Edits to a minibinder against an HPt domain-containing protein

The target is an HPt domain-containing protein from Nitritalea halalkaliphila.

Target sequence: MYDFGYLKEITDHDQELMQQVVDEFLLLCEESTAAFSHASSAQDPALLYNFAHKIKPNLVMLGVPKSLVQEVVYLEASGKAATWTEELQARIEQVISLLQVLRRELASATL

Starting binder sequence: MSDKEIVEEILKLMKELGLKGSYKRFKEFVEEFPDQISDGFGNPVIVIEEGLKKKKKKKKKKKKQ

Predicted complex (target, then binder):
Amino acid sequence: MYDFGYLKEITDHDQELMQQVVDEFLLLCEESTAAFSHASSAQDPALLYNFAHKIKPNLVMLGVPKSLVQEVVYLEASGKAATWTEELQARIEQVISLLQVLRRELASATL
Amino acid sequence: MSDKEIVEEILKLMKELGLKGSYKRFKEFVEEFPDQISDGFGNPVIVIEEGLKKKKKKKKKKKKQ
Repeated sequence: MYDFGYLKEITDHDQELMQQVVDEFLLLCEESTAAFSHASSAQDPALLYNFAHKIKPNLVMLGVPKSLVQEVVYLEASGKAATWTEELQARIEQVISLLQVLRRELASATL
Repeated sequence: MSDKEIVEEILKLMKELGLKGSYKRFKEFVEEFPDQISDGFGNPVIVIEEGLKKKKKKKKKKKKQ
């Protein structure tokens, strides 16, 4: 669910730097899934916005499918508008699930 | 810091670390996604900057040894 091609280009194939960037993202991924879960249960739009905004460019840099990026954009826009619906809650759960898969795949990845 | 200033700082770090071929690729990435690199308080949110800073620290530590 990712593509290291862009990361390799922007790091000039520096293995140590690539691993450091992936490690930083793994921390952000865990923080974001926790924040999304809390934002859903507390219906906290600022928390939803902040972490959707924060993780979005990092997902793009790791070459994740555009569909996942679009789901995160939806969360970001909904948090900014403070628009809380049943659809939003379902989409938050979907993003959490996909980010957990991504985290597991990245943690097992060979650079 | 604005997104532009964050980008320039990242590019400076890349240059200092000798990542000469990477500047164009990163710049192209930022140009496709303007206004997506800070947290709205001027703090960078893109994890490559933290990676670059840590690599720079390690390089300085090696020089002092």

All structures and outcomes described here come from computation, and none has been measured.

Trial 1 makes F33L+K58L in the starting binder, the first parent sequence, and predicted affinity falls. In the parent, binder F33 rests against target V60, and binder K58 forms a salt bridge with target E16. Leucine is smaller than the ring and cannot pair with an acid, so either edit could matter. The variant cannot be placed reliably, leaving its contacts unknown.

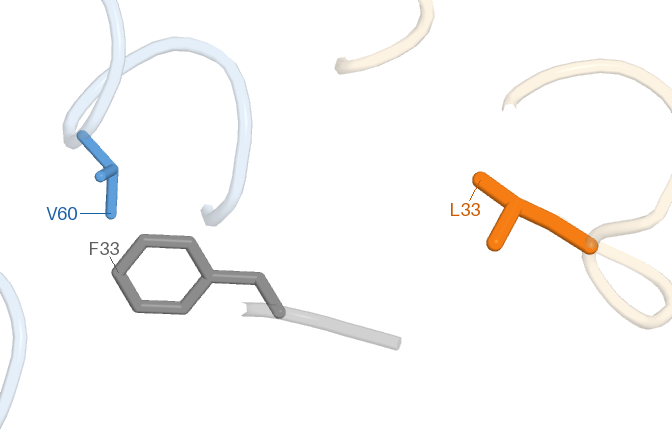
F33L near target V60, overlaid on the parent's pose, with the old side chain gray, the new one orange and target residues blue. Dashes in these pictures mark polar contacts in a single prediction; the description keeps to bonds found in a majority of the models.

Trial 2, F29L+K55N, is expected to reduce affinity sharply. Binder F29, in helix 2, lies against target Y6, V60 and M61, while binder K55, in helix 3, pairs with target D14 and E16. The binding geometry becomes uncertain, perhaps because the edits remove both an aromatic ring and a complementary charge.

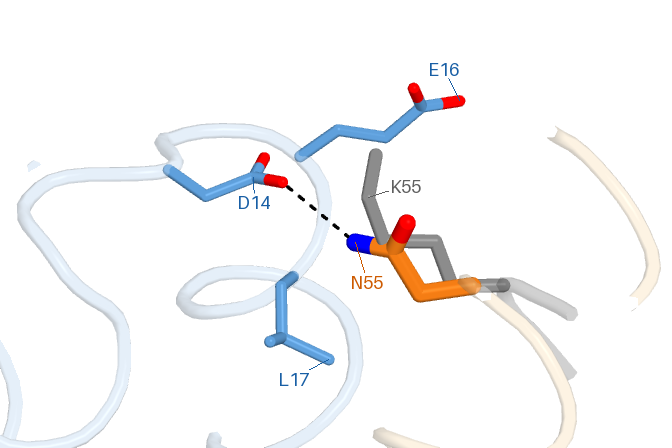
K55N with target D14, E16 and L17.

With F29V+S38H in trial 3, predicted affinity is lower. Valine probably cannot span the hydrophobic patch that binder F29 covers. Binder loop residue S38 hydrogen bonds to target H53 through its backbone, which histidine could in principle still do, but no dependable pose emerges to check.

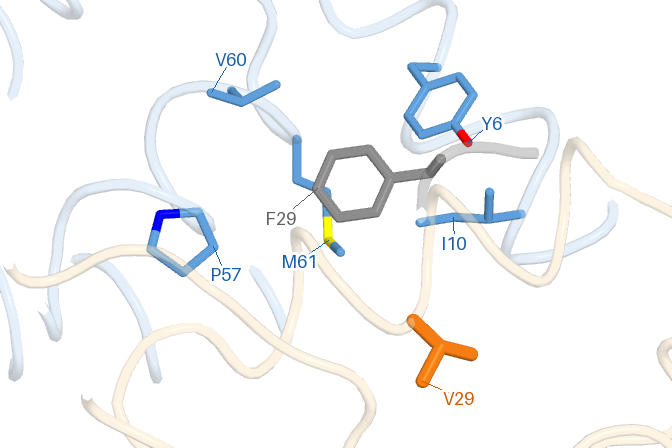
F29V overlaid on the parent's pose, with target Y6, I10, P57, V60 and M61.

Trial 4 tries F29Q+D39G, and predicted affinity falls steeply. Glutamine offers a polar amide to a largely nonpolar patch, and glycine may loosen the binder loop where D39 grazes target H53. Both explanations are tentative, since the variant's placement is unresolved.

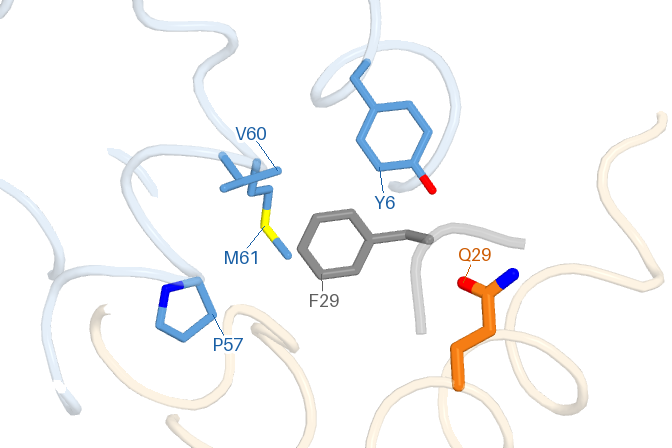
F29Q overlaid on the parent's pose, with target Y6, P57, V60 and M61.

For trial 5, S22I+I48S, predicted affinity is much lower. Binder S22 hydrogen bonds to the backbone of target E9, I10 and D12, and binder I48 nestles against target I10, V21 and M61. The arrangement of the variant is unclear, but isoleucine may crowd a close approach while serine leaves hydrophobic surface uncovered.

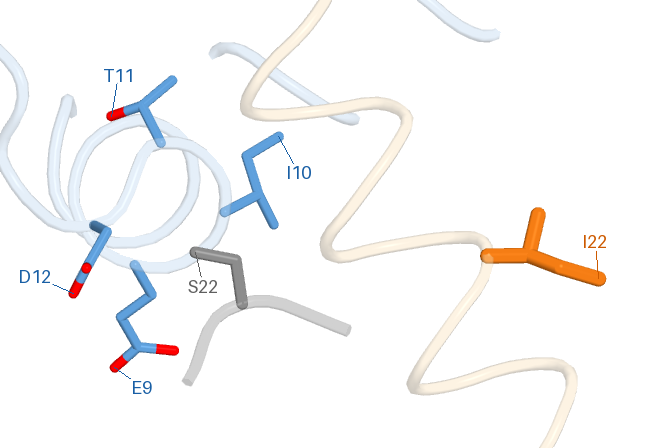
S22I overlaid on the parent's pose, with target E9, I10, T11 and D12.

Trial 6 combines F29M+F33V and is expected to reduce affinity greatly. Both binder rings touching target V60 give way to aliphatic side chains, and the complex has no trustworthy pose. Hydrophobic character alone may be insufficient here without the breadth of a ring.

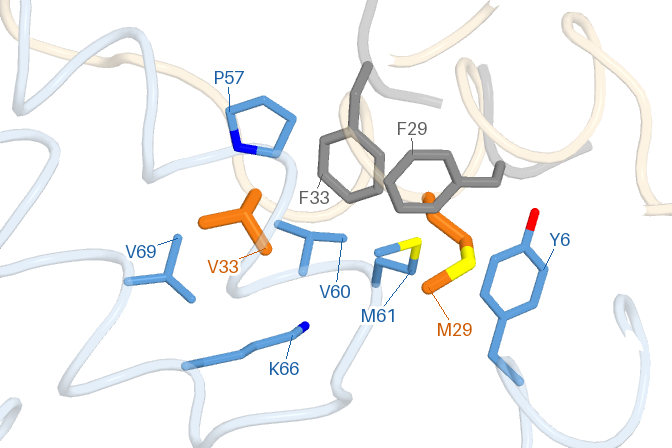
F29M+F33V with target residues including Y6, P57, V60 and M61.

Trial 7 introduces N43G+I48L, and predicted affinity rises sharply. Binder N43 has no lasting target contact, whereas G43 brushes target E24. Binder residue 48 leaves target I10, V21 and M61 for L17, and the whole pose shifts. Binder F29 and F33 now reach target P57, and F33 also meets target K56. In exchange, binder S22 loses its hydrogen bond to target D12, S38 loses its bond to target H53, and Q36 leaves target K56. Glycine's backbone freedom and leucine's different branching may let the rings seat better, though neither edit is tested alone. This variant becomes the parent sequence.

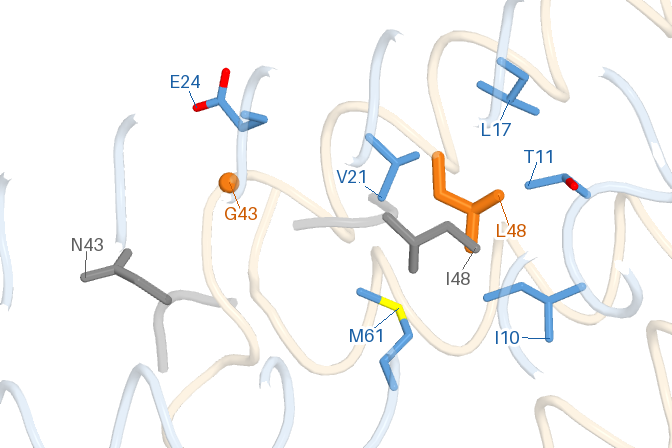
N43G+I48L with target I10, T11, L17, V21, E24 and M61.

In trial 8, F33K+G42S, predicted affinity falls a long way. Binder F33 covers target K56, P57 and V60, but K33 keeps no stable contact, plausibly because a flexible cation suits neither the nonpolar surface nor the neighboring lysine. Binder residue 42 only skims target K54, before and after. Binder Q36 trades target P57 and its hydrogen bond to the H53 backbone for K56, and binder R25 leaves target I10.

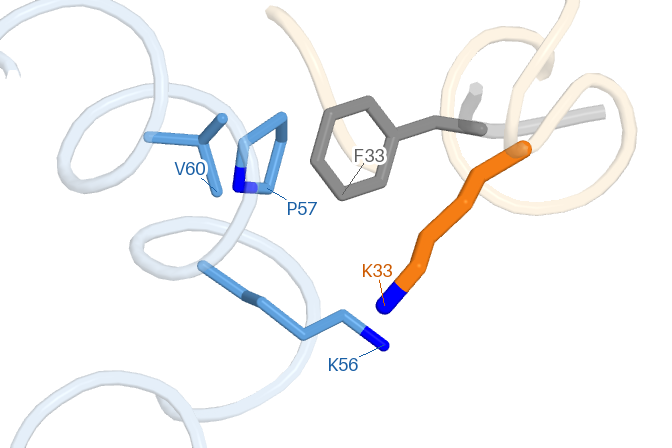
F33K with target K56, P57 and V60.

Trial 9, S22A+E32F, is expected to enhance affinity. Binder A22 stays against target I10 but lacks the serine's hydrogen bond to the backbone of target E9. Binder E32 only grazes target V60, F32 finds no consistent partner, and binder R25 loses touch with target I10. These contacts do not explain the gain, although alanine's preference for helices might steady helix 2. Both edits pass into the parent sequence.

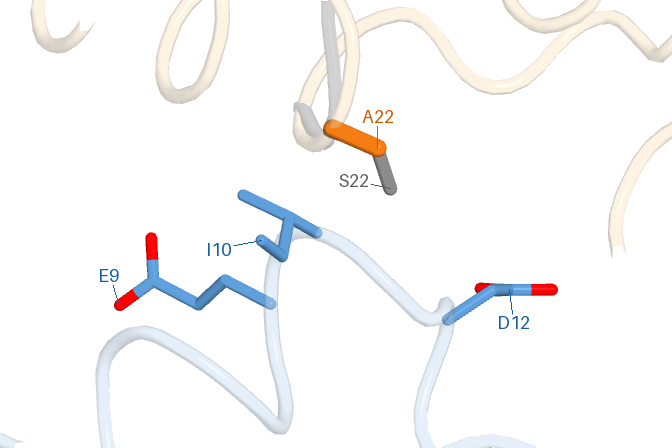
S22A with target E9, I10 and D12.

Trial 10 applies F33K+G42S to the updated parent, and predicted affinity is far lower. This time no reliable binding geometry is found. Binder A22 and F32 apparently cannot make up for losing the ring over target K56, P57 and V60 together with the loop glycine beside target K54.

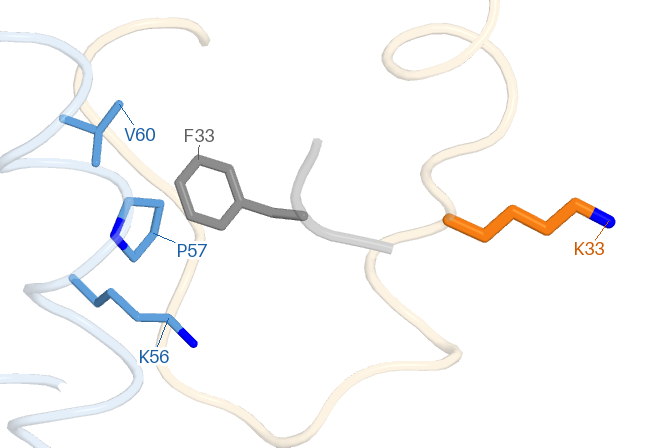
F33K overlaid on the parent's pose, with target K56, P57 and V60.

Trial 11 pairs F33K+V45I, and predicted affinity falls. Binder K33 again fails to hold the surface that phenylalanine covers, and I45 loses the valine's faint contact with target M61. Binder Q36 also gives up its hydrogen bonds and packing with target H53. With G42 intact here, the recurring loss points toward F33K, possibly because the ring helps position the loop.

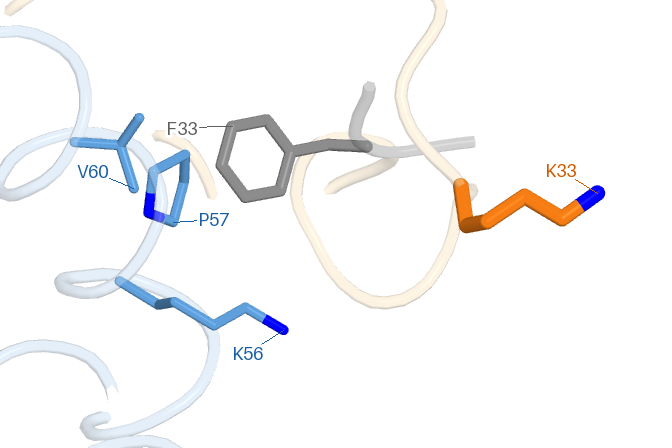
F33K with target K56, P57 and V60.

F29L+V45I, in trial 12, is expected to reduce affinity. Binder L29 keeps target V60 and M61 and makes a backbone hydrogen bond to target Y6, but no longer lies against Y6 or P57. Binder I45 has no persistent contact, and binder L48 slips off target L17. Leucine seems to fill only part of the ring's space.

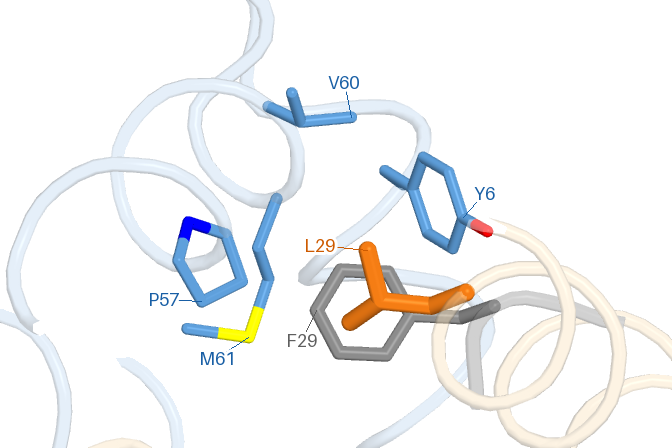
F29L with target Y6, P57, V60 and M61.

Trial 13 makes F29L+F33K, and predicted affinity is much lower. The parent's two rings share target P57 and V60, so replacing both probably strips the cover from this patch. The variant's pose is too uncertain to read new contacts from.

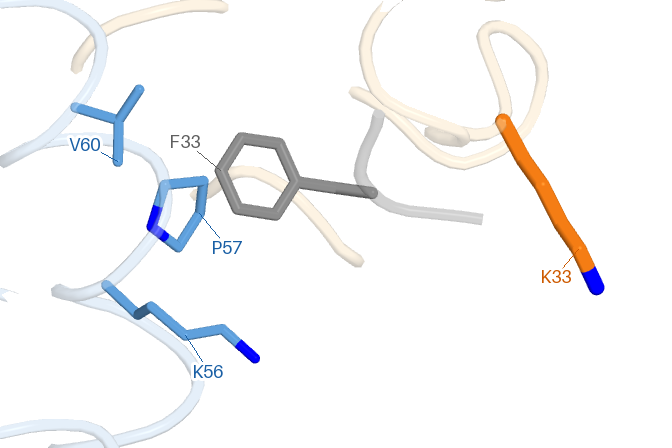
F33K overlaid on the parent's pose, with target K56, P57 and V60.

With R25V+P44A in trial 14, predicted affinity falls heavily. Binder R25 lies along target Y6 and E9 and forms a salt bridge with E9, which valine cannot do. Binder P44, early in helix 3, sits against target E24, F25 and N58, and alanine offers less surface and less rigidity. No convincing pose shows which loss matters more.

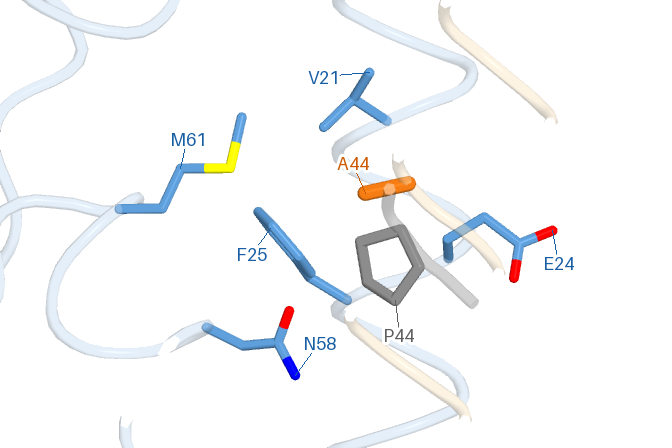
P44A with target V21, E24, F25, N58 and M61.

Trial 15, R25Y+V47N, is expected to reduce affinity substantially. Binder Y25 still touches target Y6 and E9, but the salt bridge and the backbone hydrogen bond to Y6 disappear. Binder N47 hydrogen bonds to target E24 while abandoning the valine's contacts with target Q20 and V21. The new bond, and a new contact between binder L52 and target L17, apparently do not repay the lost charge pairing and nonpolar fit.

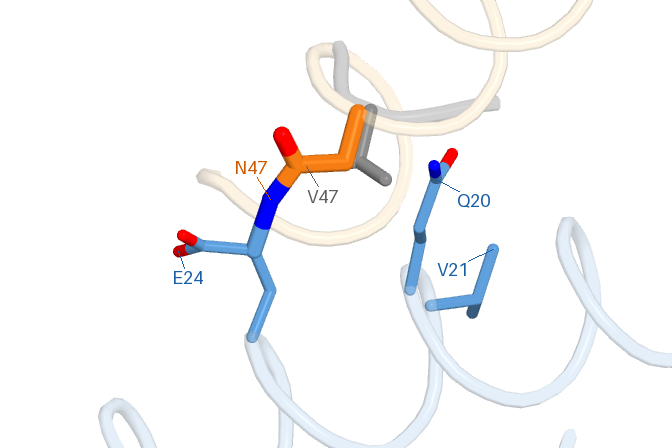
V47N with target Q20, V21 and E24.

For F26G+F41W in trial 16, predicted affinity is far lower. Binder F26 leans on target I10, and glycine removes that side chain and may destabilize helix 2. Binder F41 rests on target P57 with its backbone bonded to target N58, a fit that tryptophan might overcrowd. The variant's position on the target remains in doubt.

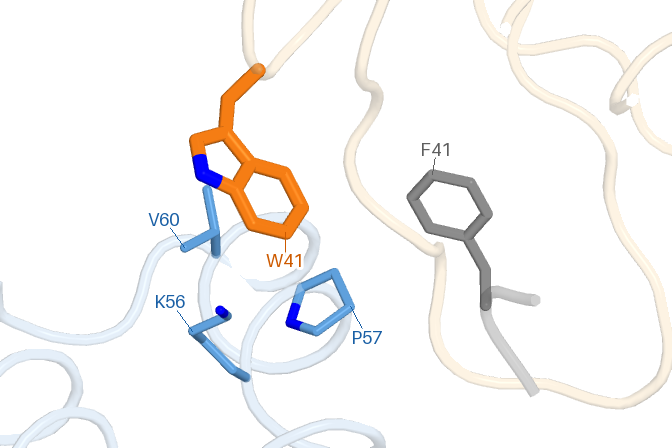
F41W overlaid on the parent's pose, with target K56, P57 and V60.

Trial 17 tests F33M+L48A, and predicted affinity falls markedly. Methionine lacks the flat face that binder F33 presents to target K56, P57 and V60, and alanine is probably too short to reach target L17 as binder L48 does. No well-defined complex is available to confirm either idea.

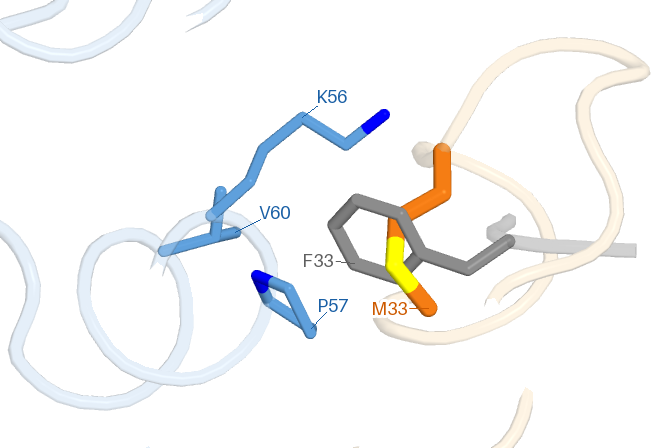
F33M with target K56, P57 and V60.

In trial 18, F29L+L48I is expected to reduce affinity considerably. Binder L29 touches target Y6, V60 and M61 but misses P57, and the restored I48 moves from target L17 back to I10 and V21. Binder R25 gains target I10 but loses its backbone bond to target Y6, and binder K55 settles against target D14. The drop exceeds that of trial 12, which also has F29L, hinting that leucine suits position 48 better than isoleucine.

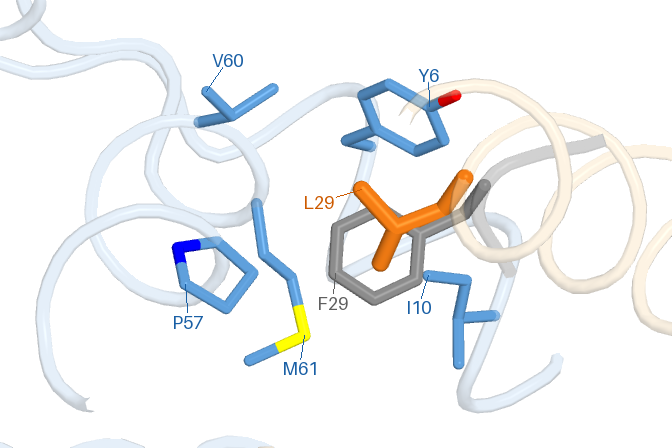
F29L with target Y6, I10, P57, V60 and M61.

Trial 19 makes M14F+F33M, and predicted affinity is much lower. Binder residue 14, in helix 1, touches target I10 before and after. Binder M33 retains target P57 and V60 but not K56, and binder L48 loses target L17. A slimmer residue 33 may cover too little, or the bulkier residue 14 may disturb the helices.

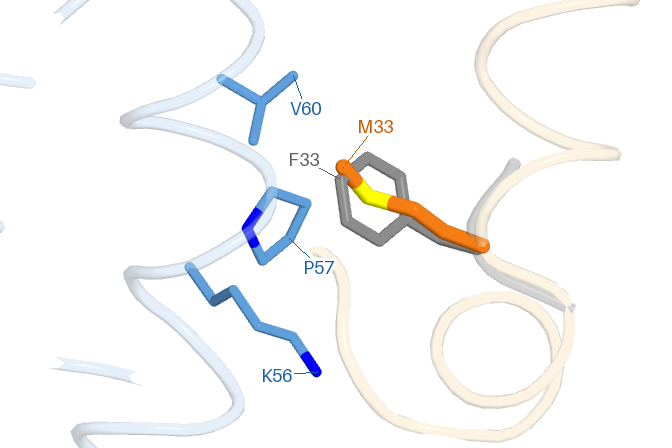
F33M with target K56, P57 and V60.

The best design is the trial 9 variant, carrying S22A+E32F+N43G+I48L. Its predicted affinity is far higher than that of the start, and its interface is modelled with confidence.

Best binder sequence: MSDKEIVEEILKLMKELGLKGAYKRFKEFVEFFPDQISDGFGGPVIVLEEGLKKKKKKKKKKKKQ

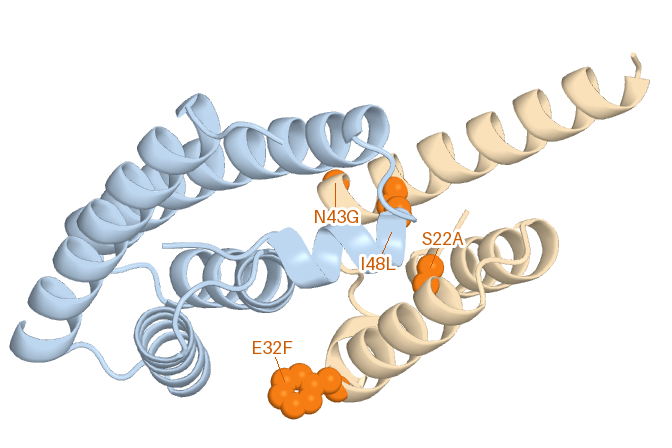
The whole final complex, with the target pale blue, the binder pale orange and side chains that differ from the start as orange spheres.

The predictions favor phenylalanine at binder positions 29 and 33, together covering target Y6, K56, P57, V60 and M61, with binder F41 also against P57. Every variant replacing F29 or F33 has lower predicted affinity, although each carries a second edit. Binder M14, A22 and F26 surround target I10 with nonpolar side chains, and the serine hydrogen bonds at position 22 appear dispensable. In and near helix 3, the predictions favor G43 together with L48, which reaches target L17, and the compact P44 and V47 along target Q20, V21, E24 and F25.

Around this hydrophobic center, the favored design pairs binder R25 with target E9 and binder K55 with target D14, while binder Q36 and D39 hydrogen bond to target H53. The predictions argue against smaller, polar or charged replacements for the rings at 29 and 33, against shrinking residue 48, and against giving up salt bridges or nonpolar packing for an isolated hydrogen bond.